# Mutating a minibinder against adenylate kinase

Target, adenylate kinase: MRLVLVGPPGAGKGTQSEWIADRLSIPHLSTGEMLRIAVSEGTELGKLVGERLARGELVPDPLVVDLVDERLKQPDCVGGFLLDGFPRTVEQAKMLHAILEKRKLKLDLVLQIIVDAKVLTERLLHRGRVDDTVETIENRFWVYQTETMTLLEFYREQQILRTIDGDGTRDEIANRIRSTISNFSSTNIN

Starting binder: RRKGFEQYRAFLGPDVEDDELDALRAAESFTDEEARDPEVVAARIASFSPAEQKIIRELLAILFPQ

All structures and outcomes here are computed predictions, untested by experiment.

## Step 1

Q: Does binding survive the binder mutation Gln7Ala intact?

A: Yes, and it is predicted to improve. In binder helix 1, Gln7 lay against target Gly56 and Glu57. Alanine meets Gly56 and Leu53, so a small nonpolar side chain may suit this patch better. The variant becomes the template, the best design so far, on which further mutations are made.

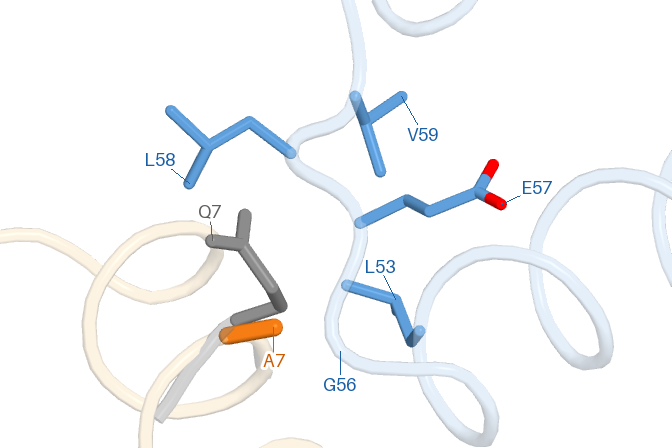
Gln7Ala near target Leu53, Gly56 and Glu57, with the old side chain gray, the new one orange and target residues blue. Here and below, any dashes link polar atoms that lie close in one sampled model; the discussion ignores those that don't recur across predictions.

## Step 2

Q: Could Ala7Gln/Ala10Lys cost the binder some of its grip?

A: Yes, the predicted grip loosens, so the template stays. Binder residues 7 and 11 lose their packing against target Leu53, while Lys10 keeps alanine's backbone hydrogen bond to target Arg88. Restoring glutamine is the likelier cause.

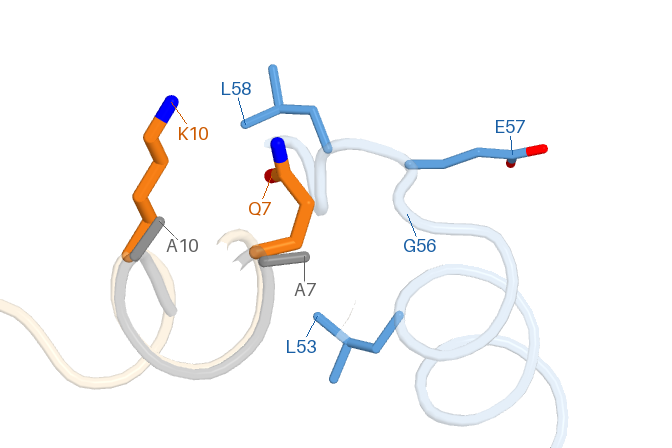
Ala7Gln/Ala10Lys beside target Leu53, Gly56, Glu57 and Leu58.

## Step 3

Q: Does Ala7Gln/Val16Ile improve or worsen binding?

A: It worsens predicted binding and is dropped. In the binder's loop, Ile16 retains valine's backbone hydrogen bond to target Arg140. Gln7 again gives up target Leu53, reinforcing the case for alanine.

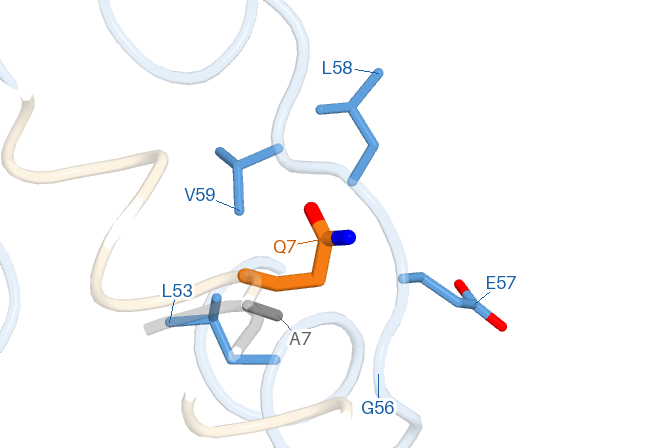
Ala7Gln with target Leu53 and Gly56 through Val59.

## Step 4

Q: Will the target be bound less tightly after Ala10Pro/Glu17Arg?

A: Yes, far less tightly in the model, and the template stands. Binder Ala10 had hydrogen-bonded to target Arg88, and binder Glu17 to the backbone of target Gly14. The variant cannot be placed reliably, so its contacts are unknown. Proline may distort helix 1, or the charge reversal may be unwelcome near target Lys13.

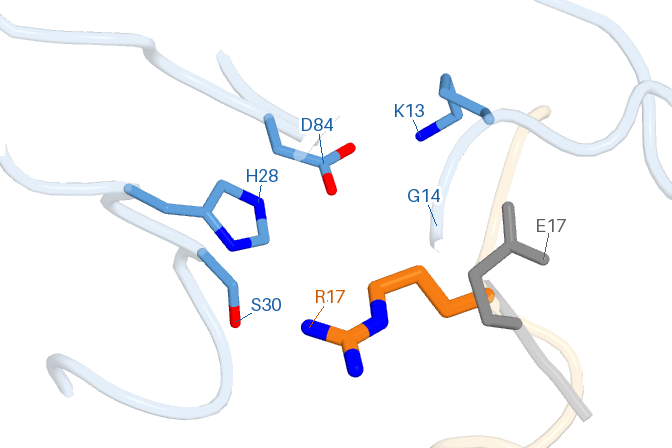
Glu17Arg near target Lys13, Gly14 and Asp84.

## Step 5

Q: If we swap in Arg25Tyr/Leu63Ala, does the binder hold on any differently?

A: Yes, it is predicted to lose much of its hold, and is set aside. In binder helix 2, Tyr25 rests against target Arg129 but replaces a salt bridge to target Asp131 with a hydrogen bond. In helix 5, Ala63 loses leucine's light contact with target Leu53 and Ala54. Either loss could matter.

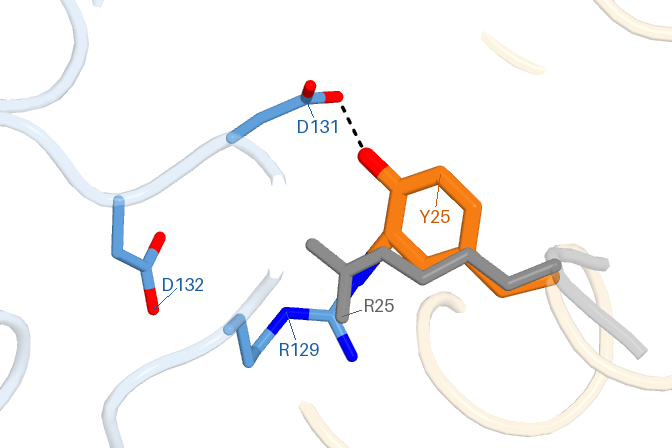
Arg25Tyr beside target Arg129, Asp131 and Asp132.

## Step 6

Q: If Lys3Glu/Glu39Ala were made, would binding suffer?

A: No, it is expected to hold steady. Binder residue 3 only grazes the target around Gly56 with either charge, and binder residue 39 makes no lasting contact before or after. Both seem peripheral, and the template is unchanged.

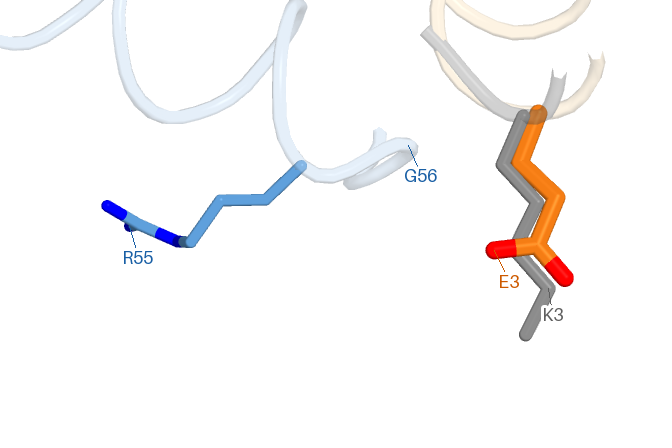
Lys3Glu near target Arg55 and Gly56.

## Step 7

Q: Does binding come through Gly4Thr/Asp22His intact?

A: No, it weakens in the model, so neither mutation is kept. Binder Thr4 gains a hydrogen bond to the backbone of target Ala54, but binder Ala7 loses target Leu53. His22 in helix 2 still touches target Arg129, without aspartate's salt bridge. These losses may outweigh the new bond.

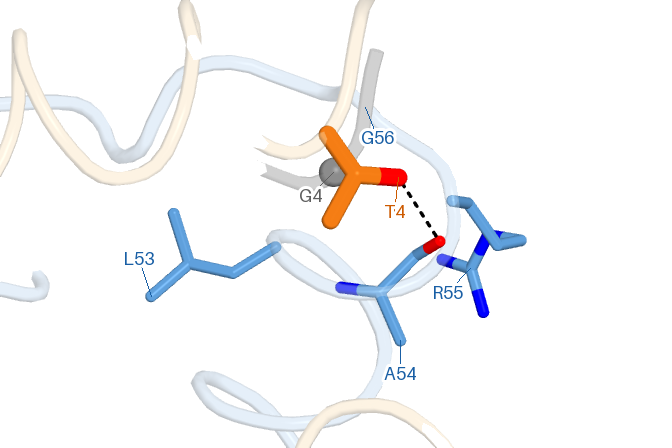
Gly4Thr alongside target Leu53 through Gly56.

## Step 8

Q: Could Phe11Leu/Leu12Ser loosen the binder's grip?

A: No, the predicted grip stays about as before, and we keep the template. Binder Leu11 loses phenylalanine's reach to target Leu53 and Leu67 but retains Thr31, Leu35, Val59 and the backbone bond to Arg88. A smaller hydrophobic side chain apparently suffices. Binder residue 12 makes only glancing contact either way.

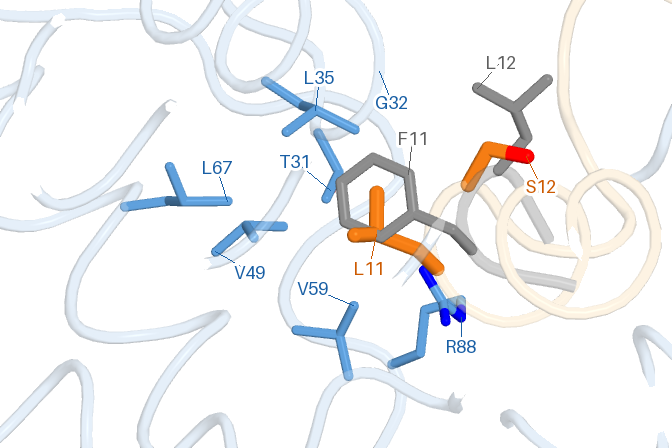
Phe11Leu/Leu12Ser among target Thr31, Leu35, Val59, Leu67 and Arg88.

## Step 9

Q: Can you tell whether Leu21Glu/Leu59Ile improves or worsens binding?

A: It improves predicted binding and becomes the template. Binder Leu21 only brushed target Arg140, whereas Glu21 settles against target Arg129. Binder residue 59, in helix 5, eases away from target Arg36. An acid plausibly suits the arginines facing helix 2, though Glu21 shows no salt bridge and neither mutation is tested alone.

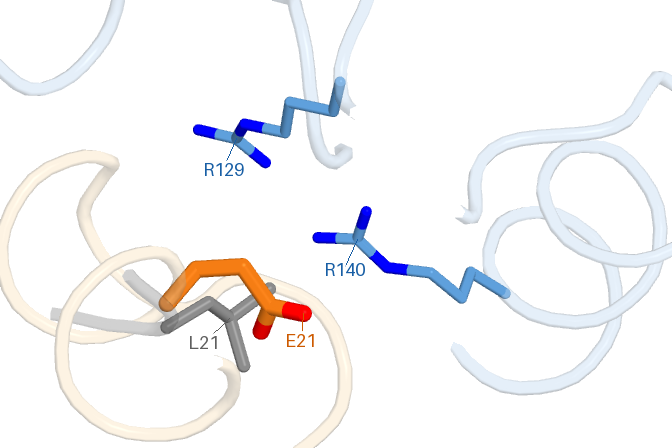
Leu21Glu with target Arg129 and Arg140.

## Step 10

Q: Will the target be held less tightly after Leu12Phe?

A: Yes, much less tightly by prediction, so leucine stays. In the current template, binder Leu12 makes a backbone hydrogen bond to target Arg88. Phenylalanine loses it and presses against target Thr31 and Gly32. Since serine was tolerated in step 8, the ring is probably too bulky.

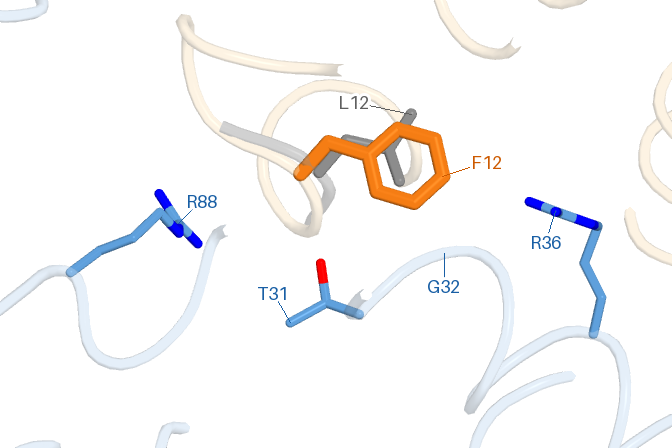
Leu12Phe beside target Thr31, Gly32 and Arg88.

## Step 11

Q: With Glu20His swapped in, does the binder's hold change?

A: Yes, its modelled hold weakens, and glutamate is retained. Glu20 in helix 2 forms a salt bridge with target Arg36, while the mostly neutral histidine only skims Arg36 and Ser30. This single mutation suggests that the charge pair matters.

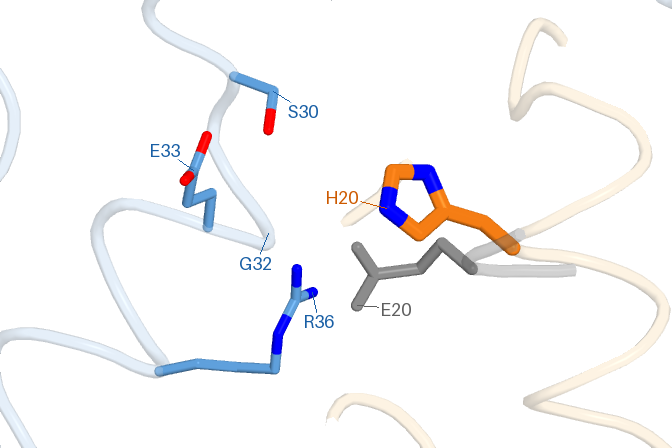
Glu20His near target Ser30 and Arg36.

## Step 12

Q: Would binding suffer under Tyr8Gly/Glu58Ala?

A: Yes, predicted binding suffers severely, and the template stands. The mutations remove binder Tyr8, which leaned on target Leu35, and binder Glu58, which formed a salt bridge with target Arg36. Glycine may also destabilize helix 1. No dependable bound arrangement emerges, so the cause remains uncertain.

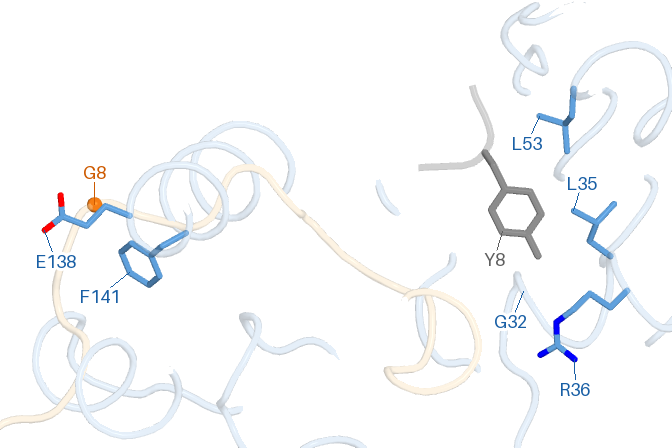
Tyr8Gly laid onto the earlier design's pose, near target Leu35, Arg36 and Leu53.

## Step 13

Q: Does binding survive Asp15Met/Val16Ser intact?

A: No, it is computed to weaken, and the pair is dropped. In the binder's loop, Met15 gains packing against target residues including Val6, Arg88 and Tyr144, but forfeits aspartate's salt bridge to target Lys13. Binder Ser16 loses a faint contact with target Arg140. The added packing apparently fails to compensate.

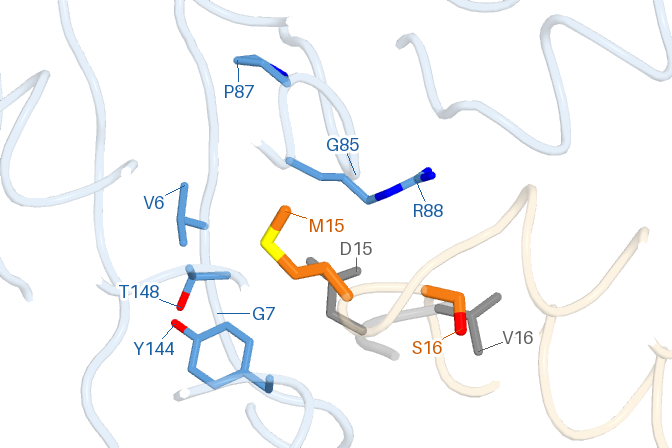
Asp15Met/Val16Ser among target Val6, Gly85, Arg88, Tyr144 and Thr148.

## Step 14

Q: Could Arg1Ser/Glu17Asp cost the binder any grip?

A: No, the predicted grip tightens, making this the template. Binder Glu17 was hydrogen-bonded to target His28. The shorter Asp17 instead forms a salt bridge with target Lys13 and a hydrogen bond to the Gly14 backbone, though it remains near the target's like-charged Asp84. Binder Ser1 only grazes target Ala54, so Asp17 is the likelier, but unproven, contributor.

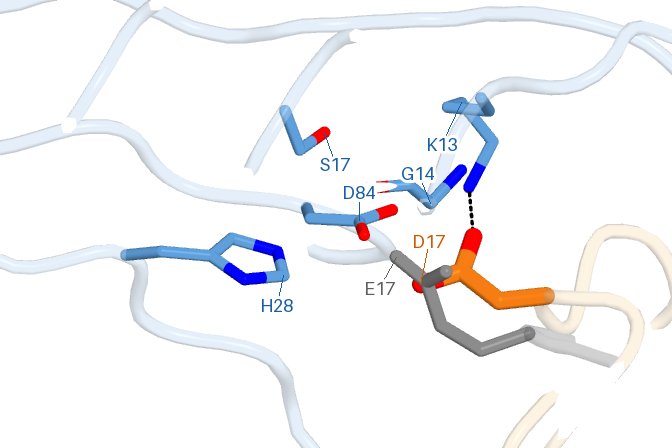
Glu17Asp with target Lys13, Gly14, His28 and Asp84.

## Step 15

Q: Is binding better or worse with Asp22Pro/Ile62His?

A: Far worse in the model, so the template stays. Binder Pro22 loses the salt bridges to target Arg127 and Arg129 and may disrupt helix 2. In helix 5, the more polar His62 keeps target Arg36 and Val39 but loses Leu35 and Gly50. Both mutations could contribute.

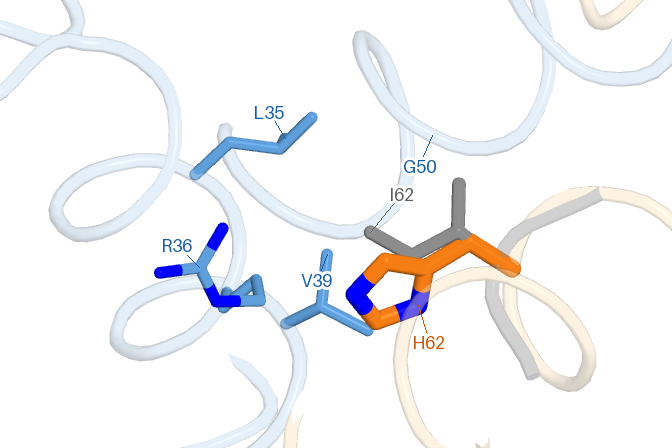
Ile62His beside target Leu35, Arg36, Val39 and Gly50.

## Step 16

Q: Will Ala10Lys/Glu58Gln leave the target less tightly bound?

A: No, predicted binding is about equally tight, and the template is unchanged. Binder Lys10 adds a salt bridge to target Glu147, while binder residue 58 trades its salt bridge with target Arg36 for a hydrogen bond. The effects may cancel, or both may be small.

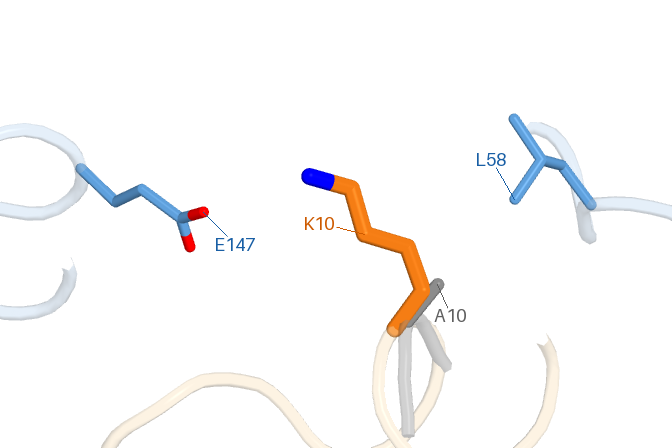
Ala10Lys near target Leu58 and Glu147.

## Step 17

Q: If Asp18Tyr/Glu20Gln were made, would binding suffer?

A: Yes, it is expected to suffer greatly, and neither mutation is kept. Binder Asp18 had formed salt bridges with target Arg127 and Arg129, and binder Glu20 with target Arg36. The variant has no trustworthy placement, but losing both charges from helix 2 is a plausible explanation.

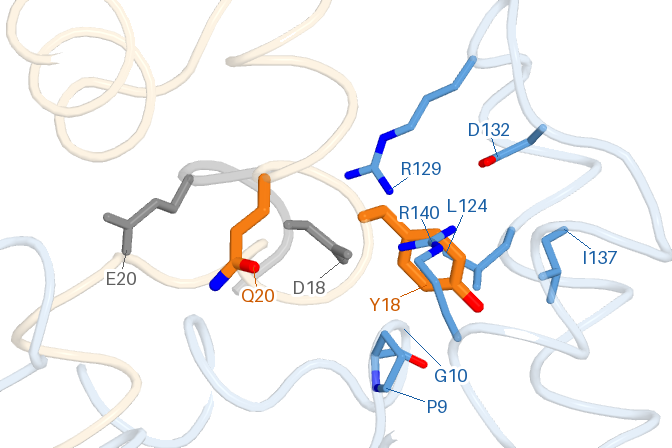
Asp18Tyr/Glu20Gln laid onto the earlier design's pose, near target Pro9, Leu124, Arg129 and Arg140.

## What this target wants

The best design is the template from step 14, carrying Arg1Ser/Gln7Ala/Glu17Asp/Leu21Glu/Leu59Ile. It is predicted to bind far better than the start, with a confidently modelled interface.

Final binder: SRKGFEAYRAFLGPDVDDDEEDALRAAESFTDEEARDPEVVAARIASFSPAEQKIIREILAILFPQ

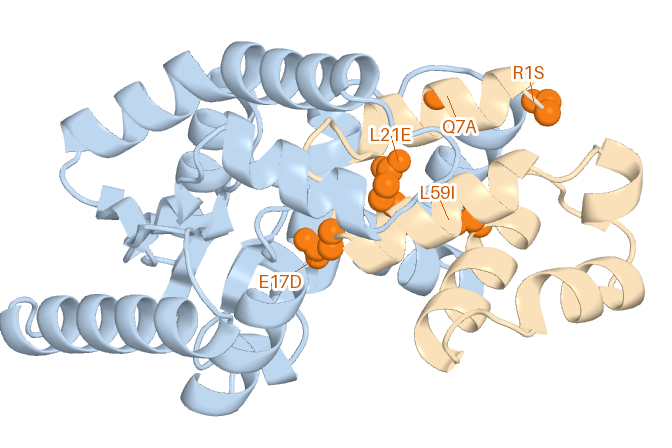
The final complex, with the target pale blue, the binder pale orange and side chains that differ from the start as orange spheres.

The predictions favor an acidic loop and helix 2 on the binder. Asp15 and Asp17 face target Lys13, and Glu20 pairs with target Arg36. Binder Asp18 and Asp22 pair with target Arg127 and Arg129, with binder Glu21 alongside.

They also favor nonpolar packing from helices 1 and 5: a small Ala7 against target Leu53, Tyr8 and Ile62 against target Leu35, and phenylalanine or leucine at binder position 11 against target Leu35 and Val59. Binder positions 3 and 39 appear tolerant, and position 58 accepts glutamine, at least alongside Lys10.

The predictions argue against glutamine at binder position 7, a bulky ring at 12 and histidine at 20. Less certainly, because the mutations came in pairs, they discourage putting proline or glycine into the contacting helices and removing the acids at 15, 17, 18 and 22, even in exchange for extra packing.